Mutating a nanobody against an iron-sulfur cluster assembly protein

The target, an iron-sulfur cluster assembly accessory protein from a Gammaproteobacteria bacterium: MLTITADAAAFIRQSAEQGNAQGLSLRVAAQRKESGEIEYAIGFDEATDDDIEFKTADVKVIVSPVYADLLQNCVMDYAEITPGERRIIFMNPNDPAYVPPTNVSGDVPQK

The starting nanobody: QVQLVESGGGLVQPGRSLRLSCAASGYTLSFSSLAWYRQAPGKQRELVASIYVRGSTSYADSVKGRFTISRDNGKNTVYLQMNSLKPEDTAVYYCNVILEDYWGQGTQVTVSS

The two are predicted to dock like this:
């Protein structure tokens, strides 16, 4: 299940107001590339009969069942990626490009 | 990097038309929600039109029936068709990718008799 942090939810609600999309749901799309990495797209949309609909952090979310498995245990956050620049990011264990914020990356002792 | 480049602005007489374009590079627009904003001198930036993922649209009351937002995913470009232009439409027009906080540099539209 995809989850959304409080910071991301606040940004999403603000963006909906600015874009006059308050009555719409957040569509999260994902596609696994040939490299094995995941490409994401987000936008406001109306749900269709085929969508998986859920609510997280008081945000209505829609995903296609075609891509839902790619978003399992994914956390969407709104974070500073460089000084003064904040972006929606995907902390997704299914994505080989994801480096967890703990010390499980390249600092893990060898066996 | 992501770049958004607006074009198509200019000086036109009231009642004429302009078509603004916003071309994206480094970002694929096909599953995004997009907006046009405008800002007149000394005024706050205001939403003009939005287009959502499946192509539904929204417009400010002041432009309904005159402006049309659209996109061409094959050209990675969003458009604003502006018909029946009025002096009140004079502003710098910006395109924006909603939720990604990507903005262009703007294109000037001046409507003057």
């Amino acid at each position: 299940m995809l989850t959304i942090t409080a910071d991301a939810a606040a940004f999403i609600r603000q963006s909906a107001e600015q874009g006059n999309a308050q009555g719409l749901s957040l569509r999260v799309a994902a596609q696994r590339k040939e490299s094995g990495e995941i490409e994401y797209a987000i936008g406001f949309d109306e749900a269709t009969d085929d969508d998986i609909e859920f609510k997280t952090a008081d945000v209505k979310v829609i995903v296609s069942p075609v891509y839902a498995d790619l978003l399992q245990n994914c956390v969407m956050d709104y974070a500073e990626i460089t000084p003064g620049e904040r972006r929606i990011i995907f902390m997704n264990p299914n994505d080989p490009a994801y480096v967890p914020p703990t010390n499980v990356s390249g600092d893990v002792p060898q066996k | 990097q992501v770049q958004l480049v607006e074009s198509g602005g200019g000086l036109v007489q009231p009642g004429r038309s302009l078509r603004l374009s916003c071309a994206a590079s480094g970002y694929t627009l096909s599953f995004s929600s997009l907006a046009w904003y405008r800002q007149a001198p000394g005024k706050q930036r205001e939403l003009v039109a939005s287009i959502y993922v499946r192509g539904s649209t929204s417009y400010a009351d002041s432009v309904k029936g005159r402006f049309t937002i659209s996109r061409d995913n094959g050209k990675n470009t969003v458009y604003l068709q502006m018909n029946s232009l009025k002096p009140e439409d004079t502003a710098v027009y910006y395109c924006n990718v909603i939720l990604e906080d990507y903005w262009g540099q703007g294109t000037q539209v001046t409507v003057s008799s």

The site spans a target helix carrying F11, S15, Q18 and G19, the loop after it, and nearby strands that include I42, G43, F44, D45 and R87. The nanobody meets it with all three CDR loops and some framework. Residues are numbered sequentially along each chain, without an antibody numbering scheme. Each mutant is made from the incumbent, the best design so far, and compared with it. All structures and binding effects here are computed, and none has been measured.

The first mutant is V53K, in CDR2. The valine rests against target G43 and D45, and its backbone hydrogen bonds to that of F44. The predicted effect is strongly negative, and the mutant has no reliable bound pose. Although the acidic D45 might seem a good partner for lysine, a long, charged chain probably fits poorly where the two backbones run so close.

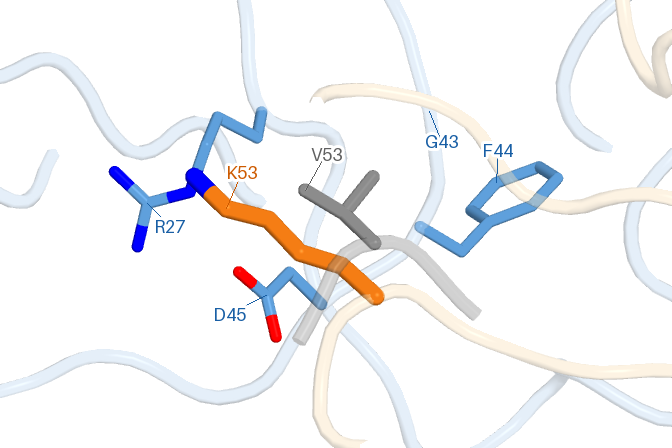
V53K beside target R27, G43, F44 and D45, with the old side chain in gray, the new one in orange and target residues in blue. Only one of the repeated predictions is pictured each time, with dashes for its possible hydrogen bonds; the text counts only contacts that most of the models share.

I98A+Y102S shrinks two CDR3 side chains: I98 touches target S15 and F44, and Y102 lies against R87. The pair scores below the incumbent. A98 reaches only F44, S102 makes no lasting contact, and the binder's L99 trades target L26 for F11. Lost packing is a likely cause, though it cannot be assigned to either mutation alone.

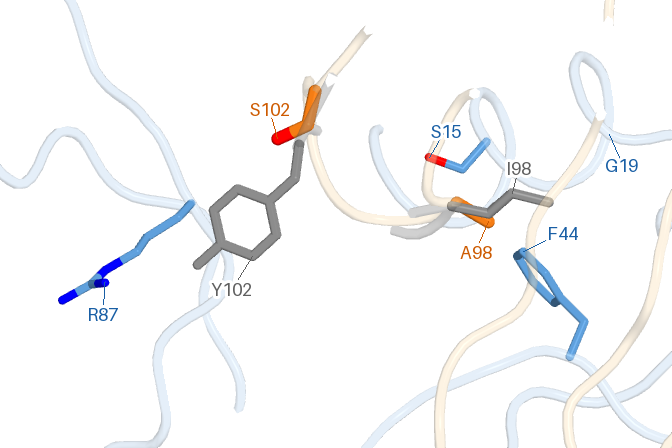
I98A+Y102S with target S15, G19, F44 and R87.

L99H changes a CDR3 leucine that nestles among target I12, S15, L26, I42, G43 and F44. This mutant is inferior by the score. The histidine hydrogen bonds to the I42 backbone but packs against only I42 and G43. In this largely nonpolar patch, the new bond apparently does not pay for burying a polar ring.

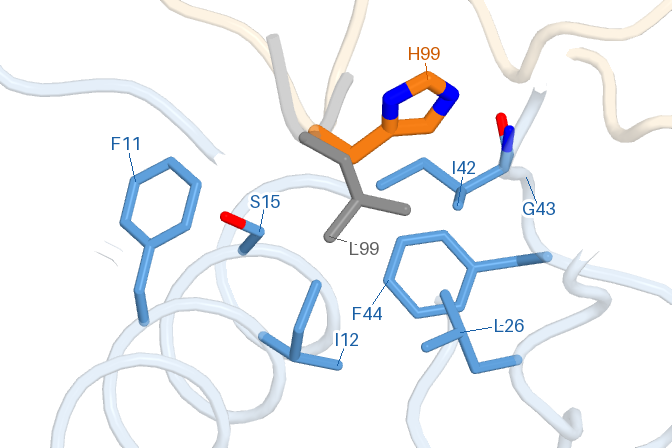
L99H with target F11, I12, S15, L26, I42, G43 and F44.

V53L lengthens the valine that sits over target G43 and D45 while keeping it nonpolar. The predicted effect is negative. Leucine preserves the backbone bond to F44, but now touches R27, I42 and G43 and leaves D45. The binder's F31 also gains a backbone bond to I42, so the mutant is hardly short of contacts. Valine's compact, beta-branched shape may simply suit this backbone pairing better.

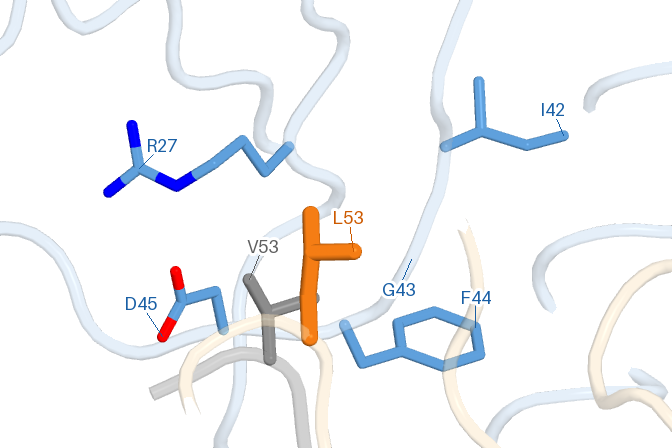
V53L with target R27, I42, G43, F44 and D45.

Y102K replaces the CDR3 tyrosine lying against target R87 with a positive charge. It scores about level with the incumbent, and Y102 stays. The lysine forms a salt bridge with target E85 in place of the R87 contact, which looks like an even trade.

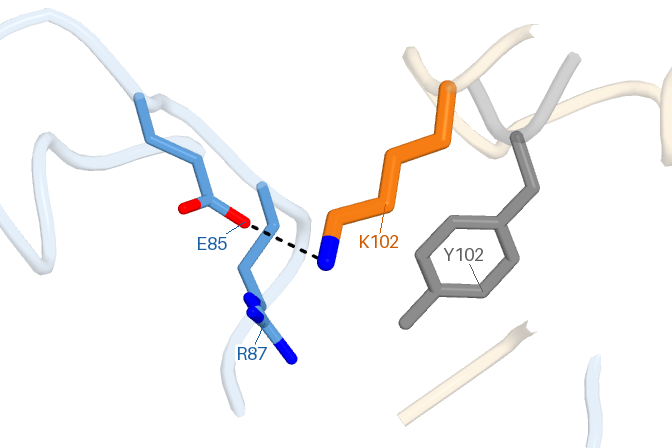
Y102K with target E85 and R87.

In CDR2, S50 hydrogen bonds to the backbone of target G19, and S50F swaps it for an aromatic ring. The mutant scores far below the incumbent. No convincing complex emerges, so there are no new contacts to read. Phenylalanine cannot make the serine's bond and is probably too large for the space beside the helix end.

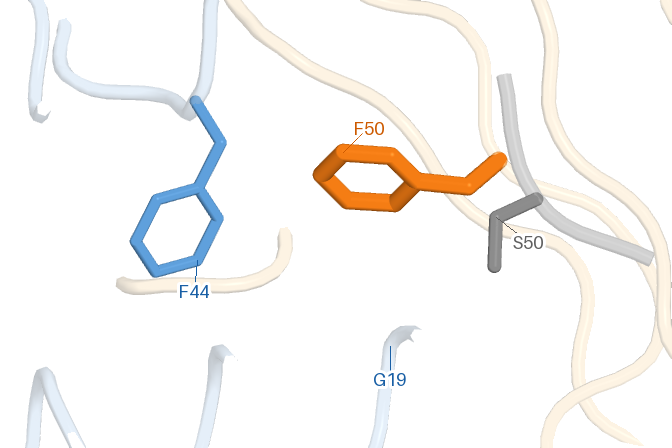
S50F with target G19 and F44.

I98V trims one carbon from the isoleucine touching target S15 and F44. By the score, the result is inferior. Valine keeps only F44, and although some packing appears elsewhere, the binder's Y37 and S50 lose their hydrogen bonds to the backbone of Q18 and G19. A shorter side chain here seems to loosen the fit against the helix.

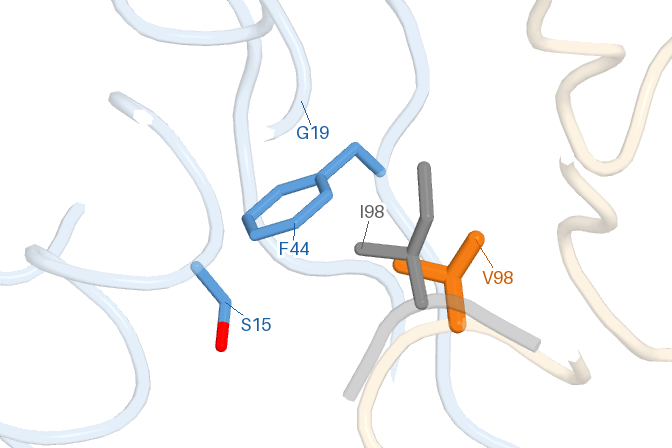
I98V with target S15, G19 and F44.

L99I+E100A alters neighbors in CDR3. L99 occupies the nonpolar patch between the target's helix and strands, while E100 bonds to R87 through its backbone. The predicted effect is positive, and this mutant becomes the incumbent. I99 packs more narrowly, on I42, G43 and F44, and A100 keeps the R87 bond. The binder's D101 gains contact with F11 and a backbone bond to R87, and its T28 bonds to E39, while I98 leaves S15 and F31 leaves A41. CDR3 may be settling into a better position, but the two mutations share the credit.

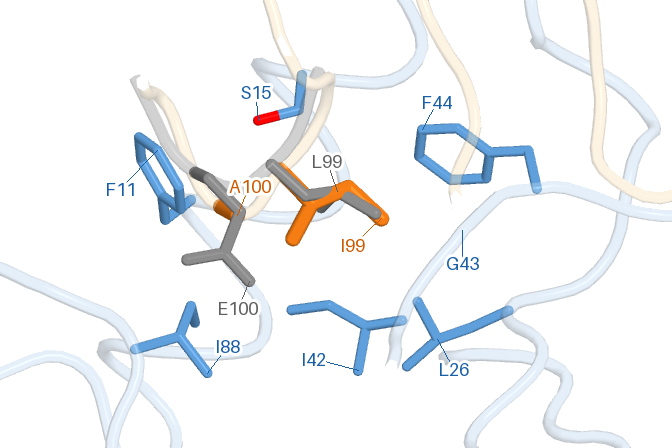
L99I+E100A with target F11, S15, L26, I42, G43, F44 and I88.

S33H puts a ring in place of the CDR1 serine that hydrogen bonds to the backbone of target F44. It scores below the incumbent. Histidine touches G19, G43 and F44 but lacks that bond. The binder's S50 also loses its bond to G19, and Y52 comes away from A21 and F44, suggesting that the ring crowds its CDR2 neighbors.

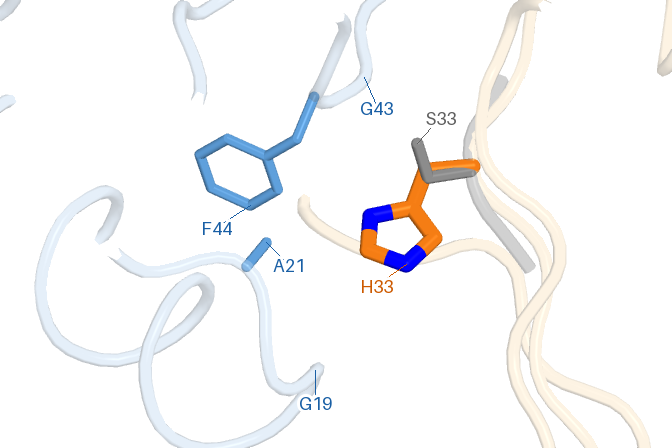
S33H with target G19, A21, G43 and F44.

F31Y+R54Y introduces two tyrosines. In the incumbent, F31 of CDR1 touches target R27 and A29, while R54 of CDR2 lies against D45 and T48 and forms a salt bridge with D45. The mutant is far inferior by the score, and its placement on the target is uncertain. The added hydroxyl at 31 or the rigid ring at 54 could be responsible, and this pairing cannot tell them apart.

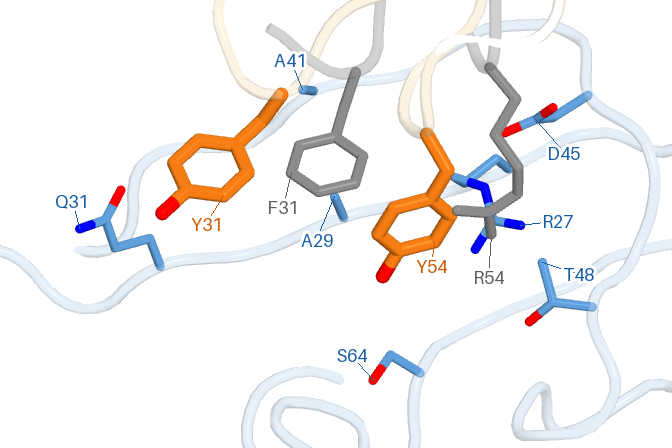
F31Y+R54Y with target R27, A29, Q31, A41, D45, T48 and S64.

I98R+I99M replaces both CDR3 isoleucines, of which I98 touches target F44 and I99 covers I42, G43 and F44. The predicted effect is sharply negative, with no dependable pose. Burying arginine's charge beside F44 would plausibly be costly, but methionine at 99 may contribute too.

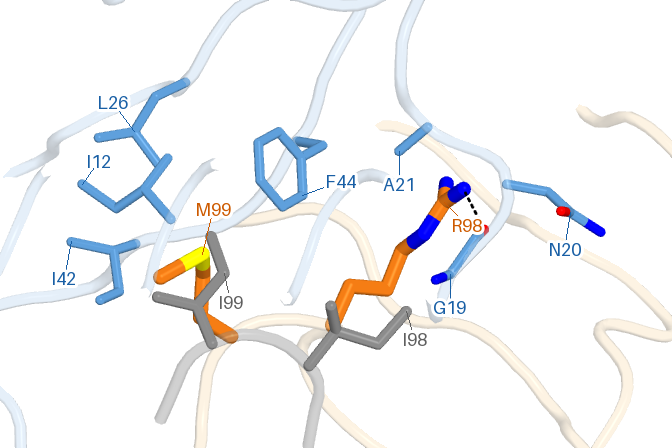
I98R+I99M with target I12, G19, N20, A21, L26, I42 and F44.

A100F adds a large ring to the CDR3 residue whose backbone bonds to target R87. The mutant proves inferior by the score. Phenylalanine reaches Y40, A41, I42, I88 and F90, but the R87 bond is gone. Fitting the ring may pull the loop away from that bond, and the extra nonpolar contact does not compensate.

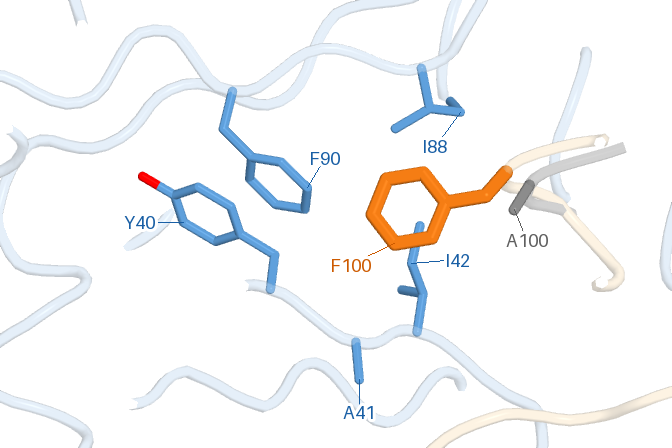
A100F with target Y40, A41, I42, I88 and F90.

T28F+V53N changes CDR1 and CDR2 together. T28 hydrogen bonds to target E39, and V53 covers G43, F44 and D45 while pairing with the F44 backbone. This mutant falls far below the incumbent in score. F28 spreads over A29, Q31, E39, Y40 and A41, and N53 bonds to D45, but the F44 pairing disappears. So do the bonds from binder S50 and Y52 to G19 and N20, respectively. CDR2 appears to be dislodged, though either mutation could be the cause.

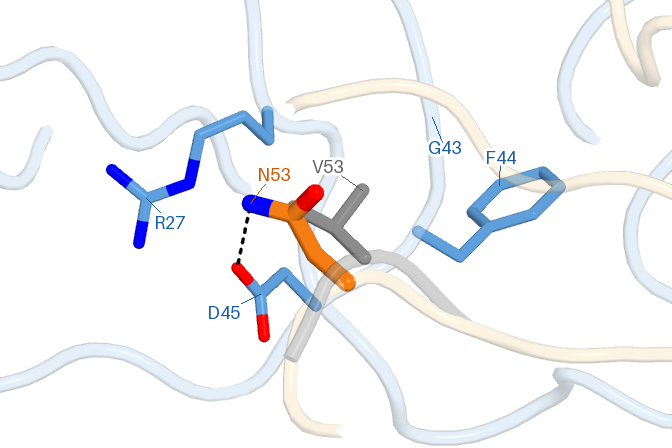
The V53N mutation of T28F+V53N with target R27, G43, F44 and D45.

I98M gives a longer, unbranched side chain to the CDR3 position that now touches only target F44. It is superior by the score and takes over as the incumbent. Methionine keeps F44 and also reaches G19. It probably fills the space between strand and helix, which the shorter alanine and valine did not span, without bringing a charge as arginine did.

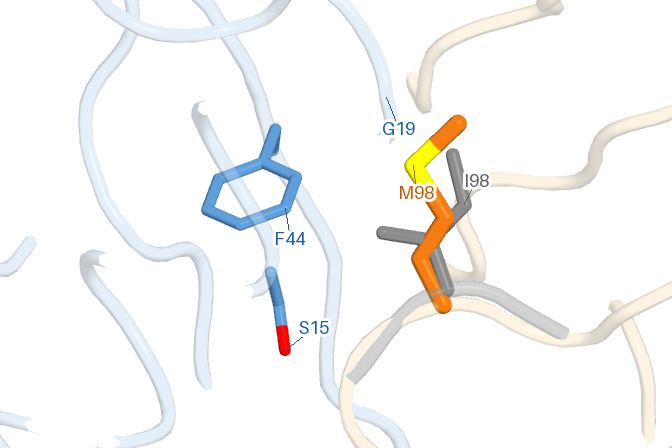
I98M with target S15, G19 and F44.

S33G strips the side chain from the serine bonded to the backbone of target F44. The predicted effect is large and negative. Glycine only grazes G43, and the binder's F31 regains contact with A41. Since both histidine and glycine lose the bond and score lower, the small hydroxyl seems to matter, though glycine's flexibility may add to the cost.

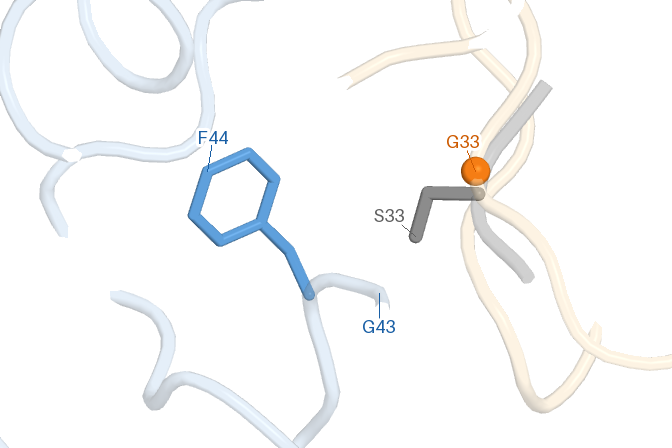
S33G with target G43 and F44.

S58A removes the hydroxyl from a CDR2 serine that hydrogen bonds to target N20. The score is essentially unchanged, and the incumbent keeps S58. Alanine merely brushes N20, so this bond seems to be worth little, perhaps because water can replace it easily.

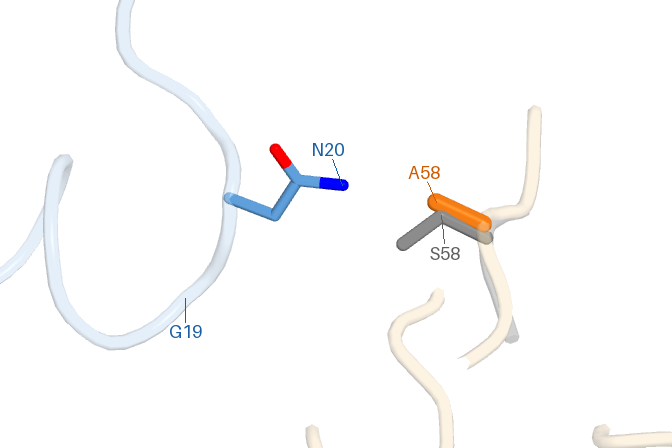
S58A with target G19 and N20.

R54S shortens the CDR2 arginine, which touches target D45 and forms a salt bridge with it, while also lying near the positively charged R27. The mutant scores above the incumbent and replaces it. S54 bonds to D45 through its backbone, and both the salt bridge and the like-charge pairing are gone. Relief of repulsion is a plausible reason. Tyrosine also removed the charge, but it was bulky and came with a second mutation.

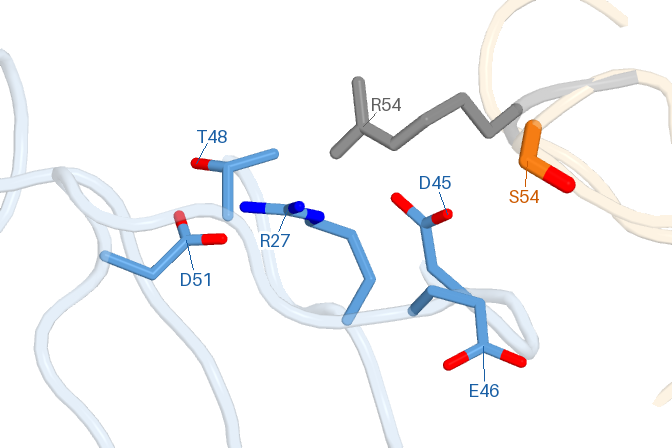
R54S with target R27, D45, E46, T48 and D51.

S33G is now made in the incumbent carrying S54, where S33 both touches target F44 and bonds to its backbone. It is far inferior by the score. Glycine has no persistent contact, the binder's V53 loses G43 and its backbone pairing with F44, and Y37 loses its bond to Q18. The serine appears to steady the interface well beyond its own bond.

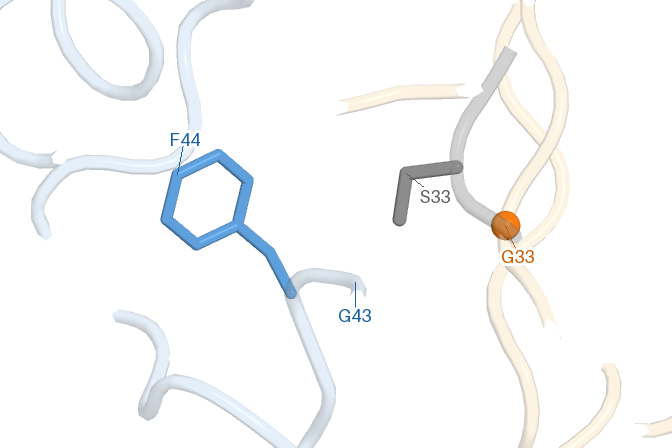
S33G in the S54 background with target G43 and F44.

The best design overall carries R54S+I98M+L99I+E100A. It scores far above the start, and its interface is predicted with confidence.

Its sequence is: QVQLVESGGGLVQPGRSLRLSCAASGYTLSFSSLAWYRQAPGKQRELVASIYVSGSTSYADSVKGRFTISRDNGKNTVYLQMNSLKPEDTAVYYCNVMIADYWGQGTQVTVSS

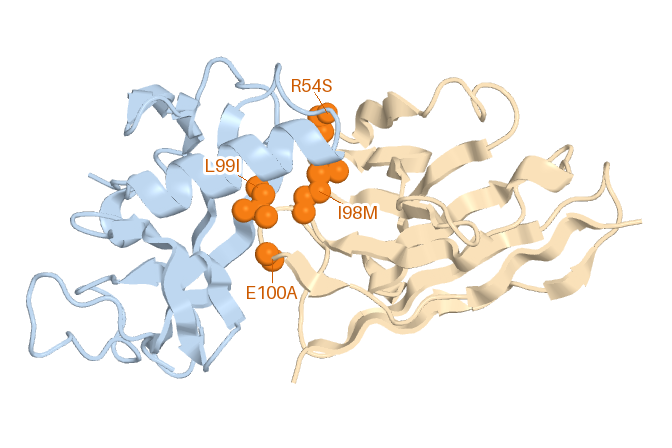
The final complex, with the target in pale blue, the binder in pale orange and the side chains that differ from the start as orange spheres.

The predictions favor a binder that fits closely around target F44 and G19 and hydrogen bonds to the exposed backbone there. That means small serines at binder positions 33 and 50 and a compact valine at 53, paired with the F44 backbone. Binder Y37, L47 and Y52 complete the contact with the helix end and its loop, although they were never varied.

In CDR3, the predictions favor nonpolar side chains: a far-reaching methionine at 98 and isoleucine at 99, the latter tested only together with alanine at 100. The backbone at 100 and 101 bonds to target R87. A small, neutral serine is preferred to arginine at 54, near target R27, while 58 tolerates alanine and 102 tolerates lysine.

The changes to avoid, by these predictions, are rings at 33, 50 or 100, glycine at 33, longer side chains at 53, shorter ones at 98, and polar or charged groups in the nonpolar patch around F44. Added contacts tend not to help when they cost a hydrogen bond involving the backbone.